# Tuning a minibinder against a ComK family protein

The target is a ComK family protein, and its partner here is a 64-residue minibinder with three helices.

Target sequence: MELPISIHTMYLYQYGEVEGRTELRRFNEQTIIMDRTADQLLDDTLVLLGSSLKTRKSSARILMRTKKYIPIMMEAHLNWAFFQVHQNKQHYKAYINQKYVTYIEGSDEYTDITFLDGAKLRLPQKVKHVQKQYEKCICFVDTQHKIIKRQSLYDCR

Starting binder sequence: SREENARLITNLDKEEKEAIARIMKRILRMFEEGKGIGDLSIDEFVDLIKRNFYRAVREIRARR

The two are predicted to dock like this:
């Protein structure tokens, strides 16, 4: 069975009020549209990795101060984590792989994310908000590496 | 550090973005021509590209 999401997935974008319709974009590939919600796609993948979306959110809340817009760790040793951008009023949800972000620009009304292959994703969200979620995700990855290192060093005798 | 690099890409000016775009275009052309990434994993390749981005931006800022 081939997983729809991999380490090469640059983003998931669920838009509109149509339930279960999500754009997936892989590095240097065309966009694929799935009849699944972004949460379902992430959770299906996490279950095969021995976890769940619920478990990853709970773990992240313990490690971070904020409870909103929690980054989702897929595999810490691969630096594979998504940050999220969504707003119920605007009926969208985006999960963005921090690994593939080249730069972020925009205004108080929108954000354009440029990815490593030149692909662009426009989000109807303040650029400072998106920048904050990106930086939070990087901090989260670093925190996880510190935890893993301490356990690895402790177990190495 | 990763945090320093994250802050770098959220505060780019026009010259810095143009430098990054030139690097991206060159690398994407190499990939399309089938020259590939040699023996590097895709993760190693992404890290290499990003290091070149950060270096280019830092060199521009150092000249100012």
């Amino acid at each position: 069975m081939e997983l729809p999401i991999s380490i090469h997935t640059m983003y998931l974008y669920q838009y509109g009020e149509v339930e279960g319709r999500t754009e997936l974009r892989r590095f240097n590939e065309q966009t694929i549209i799935m009849d699944r919600t972004a949460d379902q796609l992430l959770d299906d993948t996490l279950v095969l990795l021995g976890s769940s979306l619920k478990t990853r959110k709970s773990s992240a809340r313990i490690l971070m101060r904020t409870k909103k817009y929690i980054p989702i760790m897929m595999e810490a040793h691969l630096n594979w984590a998504f940050f999220q951008v969504h707003q119920n009023k605007q009926h969208y949800k985006a999960y963005i792989n921090q690994k593939y972000v080249t730069y972020i620009e925009g205004s108080d009304e929108y954000t354009d994310i440029t990815f490593l292959d030149g692909a662009k994703l426009r989000l109807p969200q303040k650029v400072k908000h998106v920048q904050k979620q990106y930086e939070k995700c990087i901090c989260f990855v670093d925190t996880q590496h510190k935890i893993i290192k301490r356990q690895s060093l402790y177990d190495c005798r | 550090s990763r945090e320093e690099n994250a802050r770098l890409i959220t505060n780019l000016d026009k010259e810095e973005k143009e430098a990054i775009a030139r690097i991206m275009k060159r690398i994407l052309r190499m990939f399309e021509e089938g020259k590939g990434i040699g023996d590097l994993s895709i993760d190693e390749f992404v890290d290499l590209i990003k290091r070149n981005f950060y270096r280019a931006v830092r060199e521009i800022r150092a000249r100012r």

The target's site spans a helix carrying Gln131, Tyr134, Glu135, Ile138 and Asp142, a strand carrying Thr102, Tyr103 and Glu105, a helical turn around Lys99, and loops that include Phe27 and Leu116.

All structures and binding effects here come from computation, not measurement. Each round ranks a binder variant against the template, the best design so far, beginning with the starting sequence.

## The binder's first loop and second helix

Round 1. Is Thr10 to Arg bad news for binding?

Result: Yes, predicted binding suffers. In the template, this loop threonine rests against target Gln131, shares a backbone hydrogen bond with it, and hydrogen-bonds to target Glu135. The variant cannot be placed reliably on the target. A long arginine may fit poorly in this setting.

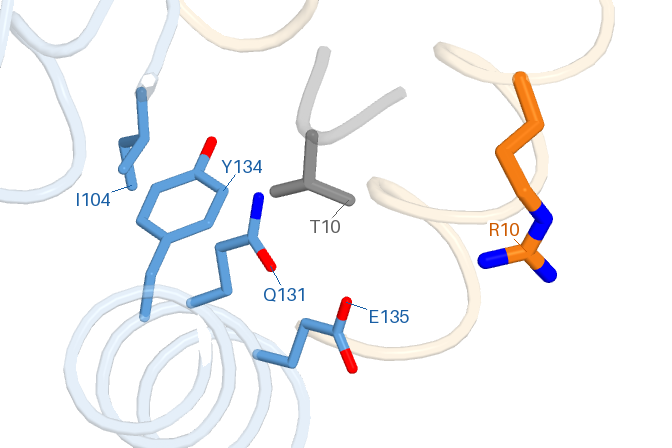
Thr10 to Arg, overlaid on the template's pose, with the old side chain gray, the new one orange, and target residues including Gln131 and Glu135 blue. Only one of the repeated predictions is pictured each time, with dashes for its possible hydrogen bonds; some don't hold up in repeat predictions, and the text doesn't count them.

Round 2. Does the Lys17 to Arg variant enhance binding to the target?

Result: No, it reduces predicted binding. Binder Lys17 lies against target Tyr103 and forms a salt bridge with target Glu105. Arginine keeps the charge, yet no dependable complex emerges, suggesting that side-chain shape matters too.

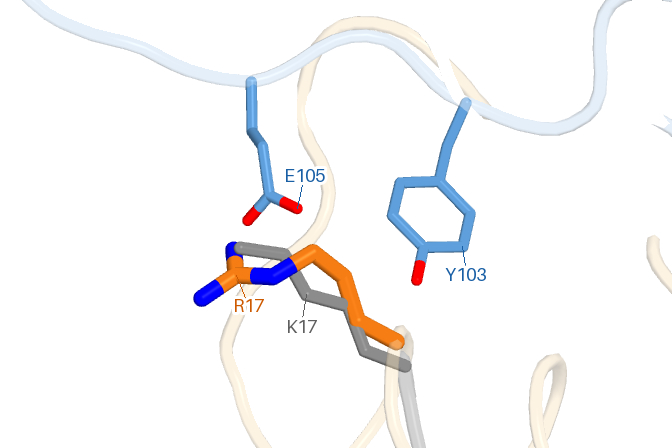
Lys17 to Arg beside target Tyr103 and Glu105.

## Around the target's helical turn

Round 3. Are Met24 to Gln, Leu28 to Ser and Lys50 to Tyr together expected to raise or lower affinity?

Result: They are expected to lower it. Binder Met24 touches target Thr102, binder Leu28 meets target Asp117, and binder Lys50 hydrogen-bonds to the target backbone at Gln98, Lys99 and Val101. Two greasy side chains turn polar and an amine disappears. The resulting placement is uncertain, and no single change can be blamed.

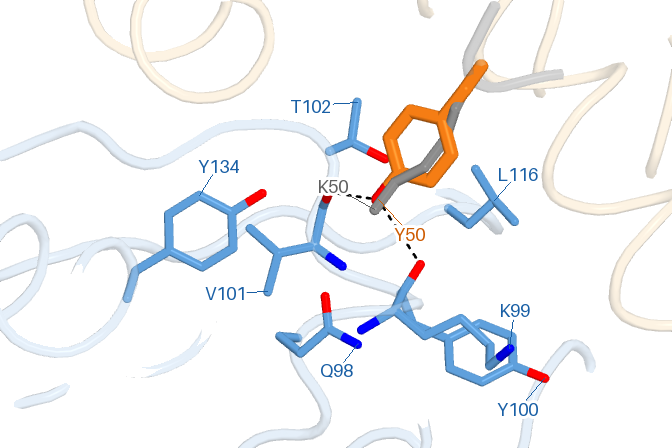
Lys50 to Tyr near target Gln98, Lys99 and Val101.

Round 4. What's the binding outcome of Lys50 to Asn?

Result: A predicted reduction, with no trustworthy bound structure. Lysine carries a charged hydrogen-bond donor on a long arm, well suited to backbone carbonyls. Asparagine is neutral and probably too short to reach the turn.

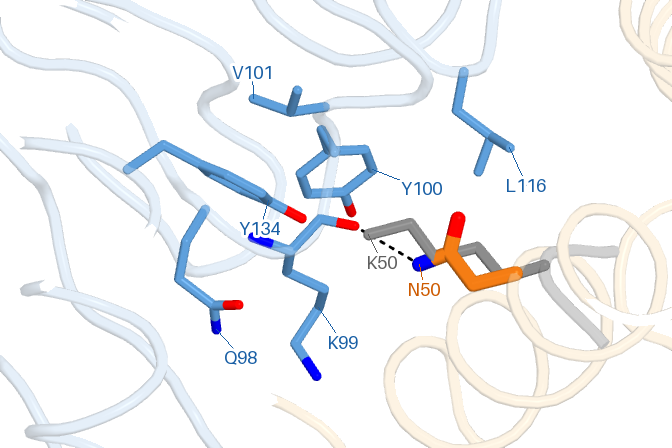
Lys50 to Asn facing the target stretch from Gln98 to Val101.

## The target's helix and neighbouring strand

Round 5. Do Arg2 to Met, Ile9 to Leu and Ile20 to Leu spell trouble for binding?

Result: Yes, modelled binding suffers. Binder Arg2 pairs with target Asp142, binder Ile9 nestles among target Thr102, Tyr103 and Tyr134, and binder Ile20 leans on that same Tyr103. The variant has no clear docking position, and the effects of the three changes cannot be separated.

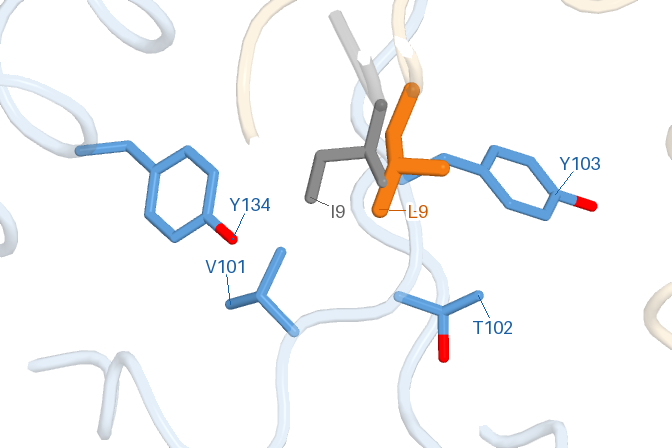
Ile9 to Leu among target Thr102, Tyr103 and Tyr134.

Round 6. Does the Phe53 to Leu variant enhance binding?

Result: No, predicted binding is essentially unaltered, so the template stays. The phenylalanine covers target Thr102 and Leu116. Leucine keeps only Thr102, while binder Leu28 picks up target Phe27, possibly offsetting the loss.

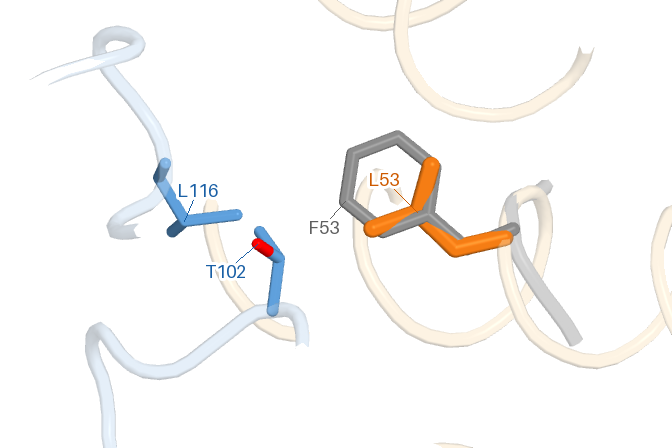
Phe53 to Leu next to target Thr102 and Leu116.

Round 7. Is Arg2 to Leu expected to be affinity-enhancing or affinity-reducing?

Result: It is expected to be reducing. Leucine cannot reproduce arginine's salt bridge to target Asp142, and the bound arrangement becomes doubtful. A purely greasy side chain may be a poor neighbour for that acid.

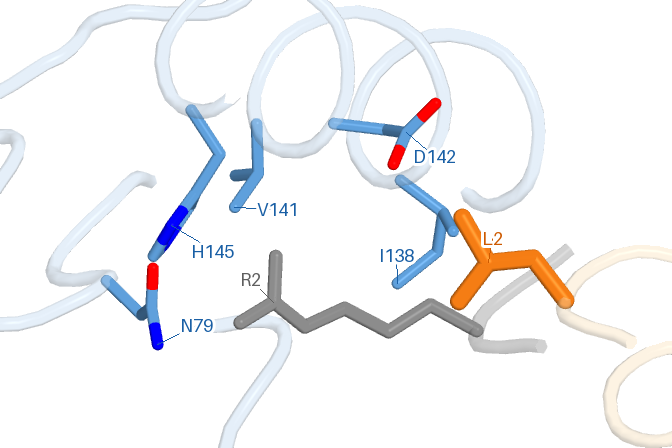
Arg2 to Leu near target Ile138 and Asp142.

Round 8. What does Phe45 to Leu do to binding?

Result: No meaningful shift is predicted, and the change is not kept. Neither side chain at this third-helix position holds a consistent contact with the target, which may explain the indifference.

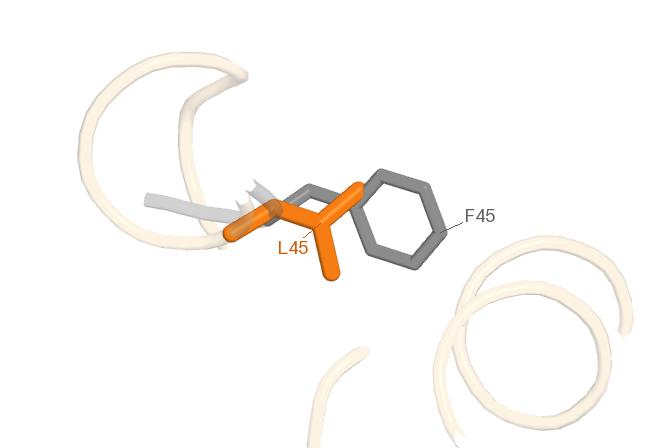
Phe45 to Leu, with no target residue close enough to be drawn.

Round 9. Are Ala6 to Met, Ile9 to Tyr and Ile20 to Phe bad news for binding?

Result: Yes, computed binding weakens. Binder Ala6 sits against target Tyr134 and Ile138, while both isoleucines touch target Tyr103. Every replacement is bulkier, so crowding is plausible, but there is no reliable complex to show where it might occur.

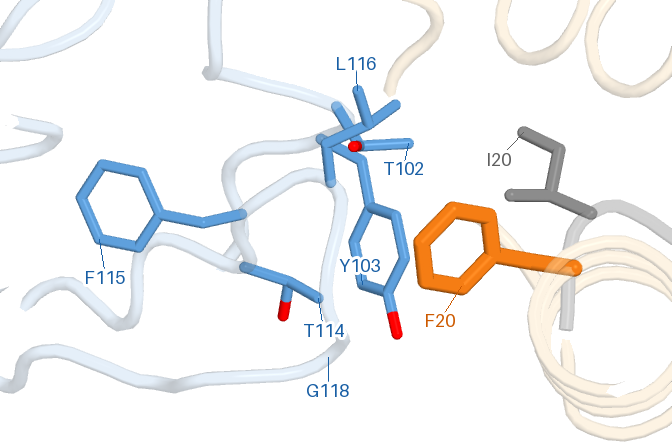
Ile20 to Phe near target Thr102, Tyr103 and Leu116.

## Polar contacts on the binder's first and third helices

Round 10. Does the Lys50 to Gln variant strengthen binding?

Result: No, it reduces predicted binding and leaves the binder's position unresolved. Glutamine reaches farther than asparagine but fares worse than lysine too. The hydrogen bonds to the target backbone seem to need lysine's length, its charge, or both.

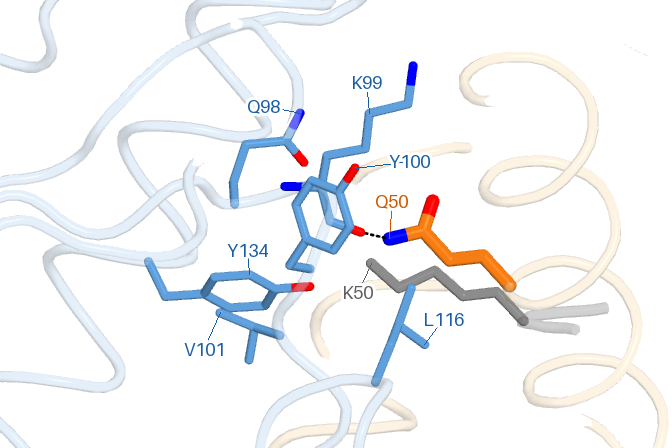
Lys50 to Gln beside target Gln98, Lys99 and Val101.

Round 11. Is Arg2 to Thr expected to raise or lower affinity?

Result: It is expected to do neither, and the template stands. The salt bridge to target Asp142 goes, and threonine touches target Ile138 instead. Binder Glu3 and Ala6 gain contacts with target Cys139 and Glu135, respectively, and binder Lys50 hydrogen-bonds to target Tyr134. These additions may compensate for the missing bridge.

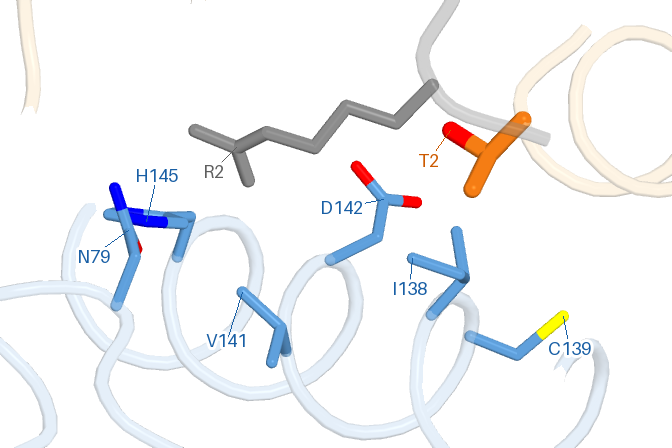
Arg2 to Thr near target Ile138, Cys139 and Asp142.

Round 12. What's the binding outcome of Phe31 to Tyr, Lys50 to Gln and Phe53 to Ile?

Result: A predicted reduction. In the template, binder Phe31 only grazes target Asn28, and binder Phe53 lies over target Thr102 and Leu116. The variant yields no convincing placement. Losing the lysine's backbone bonds could be explanation enough, since Lys50 to Gln is unfavorable alone.

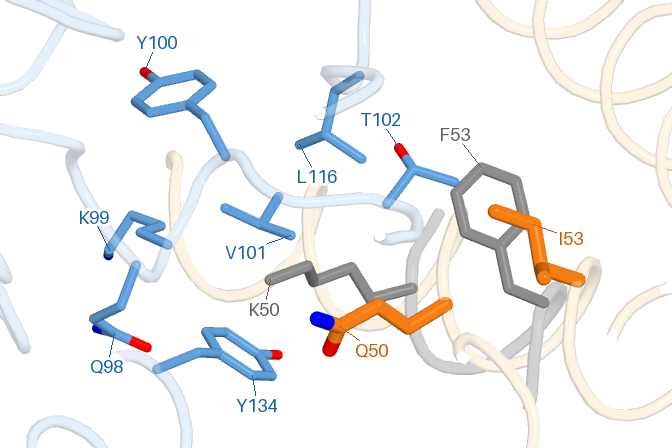
Lys50 to Gln and Phe53 to Ile with target Lys99, Thr102 and Leu116.

## Along the binder's first helix and loop

Round 13. Is Ile9 to Leu, on its own, bad news for binding?

Result: No, good news: predicted binding rises sharply, and this variant becomes the template. Isoleucine presses against target Thr102, Tyr103 and Tyr134, whereas leucine only brushes the first two. Elsewhere, binder Arg7 gains packing and a salt bridge with target Glu135, and binder Met24 reaches target Gly118.

Leucine branches farther from the backbone and generally suits helices better, so it may let the first helix settle more favorably. The same change appears in round 5, where its companions apparently mask the benefit.

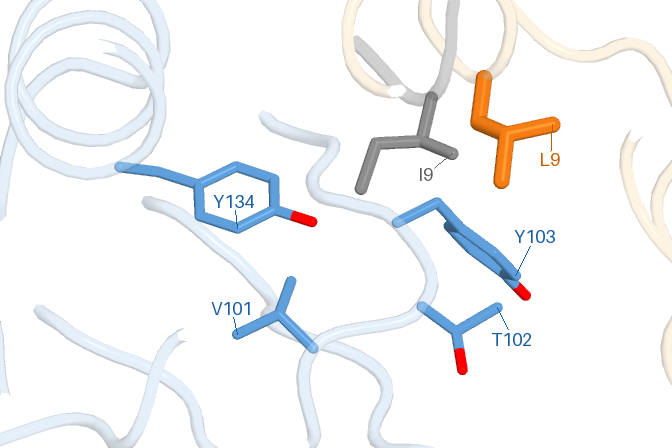
Ile9 to Leu with target Val101, Thr102, Tyr103 and Tyr134.

Round 14. Does Thr10 to Arg enhance binding on the new template?

Result: No, it greatly reduces predicted binding. Threonine still rests on target Gln131, and the arginine variant again lacks a credible bound position. Leucine at binder position 9 is evidently not enough to accommodate it.

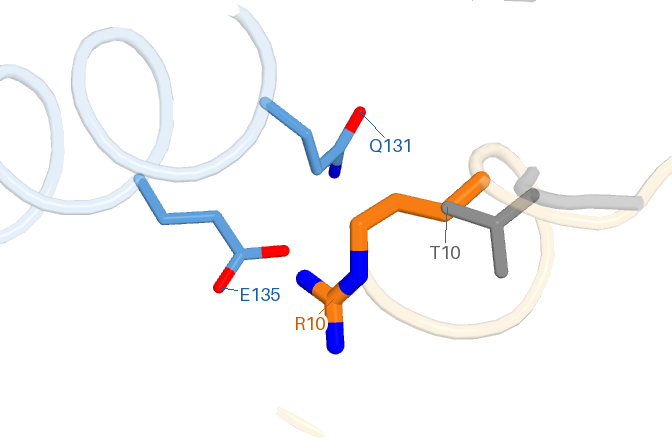
Thr10 to Arg, overlaid on the template's pose, beside target Gln131 and Glu135.

Round 15. Is Arg7 to His expected to enhance or reduce affinity?

Result: It is expected to reduce it by a wide margin. Arginine lies along target Glu135 and forms a salt bridge with it, while histidine manages only a hydrogen bond. Histidine is shorter and mostly uncharged at neutral pH, which suggests that reach and positive charge matter here.

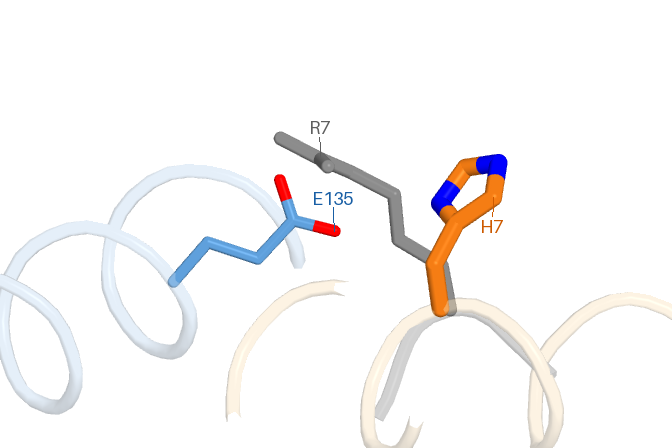
Arg7 to His opposite target Glu135.

Round 16. What's the binding outcome of Glu3 to Leu?

Result: A predicted improvement, carried forward into the template. The glutamate touches target Ile138, while leucine settles against target Glu135. With Glu135 and Asp142, this target helix presents an acidic face, so removing a negative charge probably eases repulsion. Leucine can also pack against the carbon portion of Glu135.

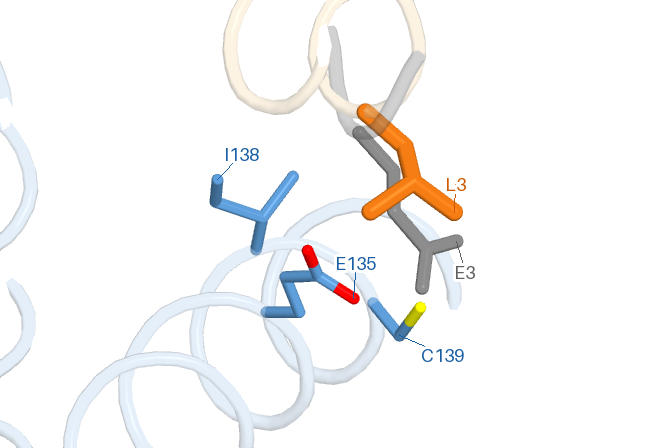
Glu3 to Leu alongside target Glu135, Ile138 and Cys139.

## From the target's loops to its acidic helix

Round 17. Do Thr10 to Arg, Phe45 to Leu and Phe53 to Ile spell trouble for binding?

Result: No, modelled binding rises, and all three enter the template. Threonine by now only skims target Gln131, and arginine forms a salt bridge with target Glu135. Binder Leu45 preserves the contact that Phe45 now makes with target Phe27, while binder Ile53 touches target Thr102 and Leu116 more lightly than phenylalanine does.

Elsewhere, binder Arg2 gains a hydrogen bond to target Gln98 and contact with target Ile138, and binder Leu28 meets target Phe27. Binder Met24, Phe31 and Ile42 lose target Gly118, Phe27 and Ile7, respectively. The smaller third-helix residues may permit a shift that accommodates Arg10, but Leu3 is also new since round 14, so no single change earns the credit.

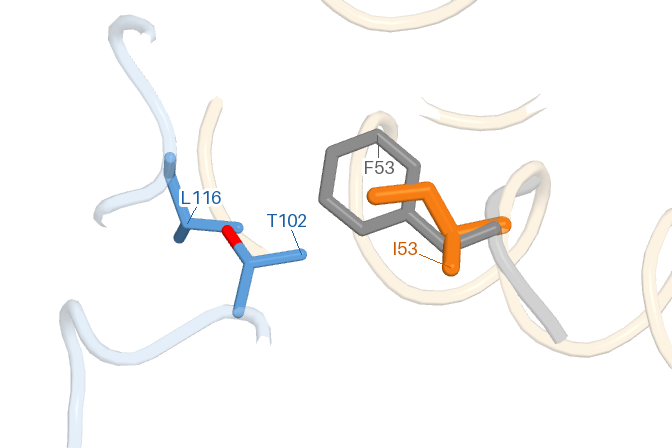
Phe53 to Ile next to target Thr102 and Leu116.

Round 18. Does combining Leu3 to Phe, Met24 to Leu and Ile42 to Val enhance binding?

Result: No, predicted binding falls steeply. In the template, binder Leu3 contacts target Glu135 and Cys139, binder Met24 spans target Thr102 and Leu116, and binder Ile42 meets target His8 and Phe27. All three stay hydrophobic, yet no dependable complex results. Shape probably matters, though the responsible position is unknown.

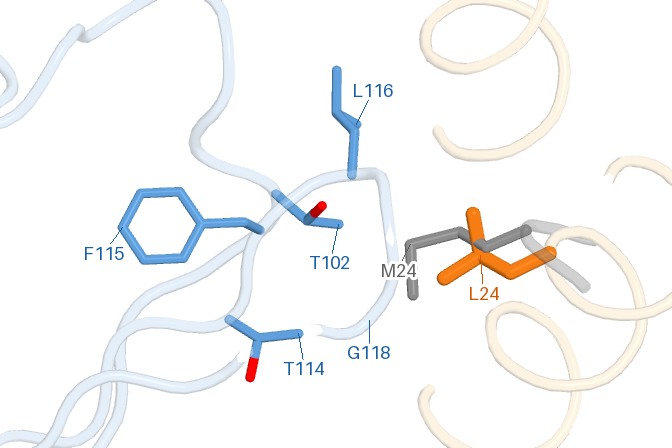
Met24 to Leu, overlaid on the template's pose, near target Thr102, Leu116 and Gly118.

Round 19. Is Arg2 to Gln expected to raise or lower affinity?

Result: It is expected to do neither, so arginine stays. Arginine hydrogen-bonds to target Asn79 and Gln98, rests on target Ile138 and pairs with target Asp142. Glutamine makes only glancing contact with the first three. The contacts do not explain the tie, though it echoes the tolerance for threonine.

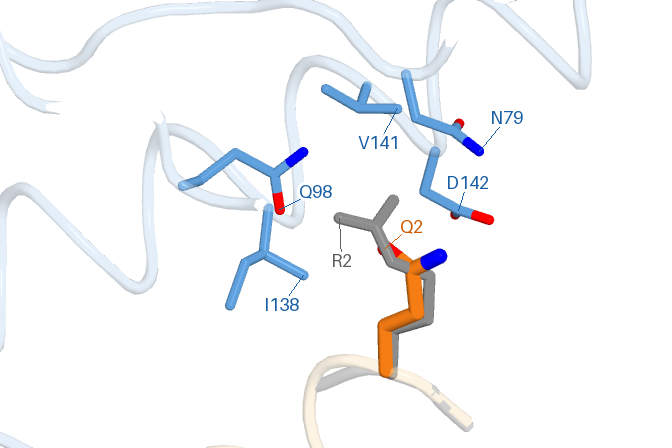
Arg2 to Gln among target Asn79, Gln98, Ile138 and Asp142.

## The whole interface

The best design in the series is the round 17 variant, with predicted binding far better than the start. It carries Glu3 to Leu, Ile9 to Leu, Thr10 to Arg, Phe45 to Leu and Phe53 to Ile, and its interface is modelled with confidence.

Final binder sequence: SRLENARLLRNLDKEEKEAIARIMKRILRMFEEGKGIGDLSIDELVDLIKRNIYRAVREIRARR

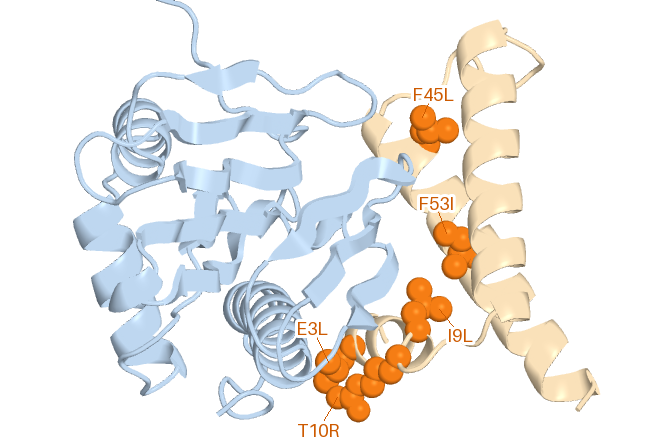
The final complex, with the target pale blue, the binder pale orange, and side chains that differ from the start as orange spheres.

What does this target want from a binder? Opposite its acidic helix, the predictions favor leucine over glutamate at binder position 3, arginine at 7 to pair with target Glu135, and leucine over isoleucine at 9. Binder Arg10 can also reach Glu135, but is favored only in the design that includes Leu3, Leu45 and Ile53. Binder position 2 accepts arginine, threonine or glutamine, all polar, while leucine fares worse.

Across the target's strand and loops, the favored binder lays a hydrophobic surface of Leu12, Ile20, Met24, Leu28, Ile42 and Val46. Its positions 45 and 53 do not appear to need aromatic rings. The predictions prefer lysine at binder position 17, facing target Glu105, and at 50, facing the backbone around target Lys99, whose side chain pairs with binder Asp43.

They argue against replacing either binder lysine, putting histidine at 7, enlarging 6, 9 and 20 together, or reshaping 3, 24 and 42 at once on the assumption that one hydrophobic side chain is as good as another.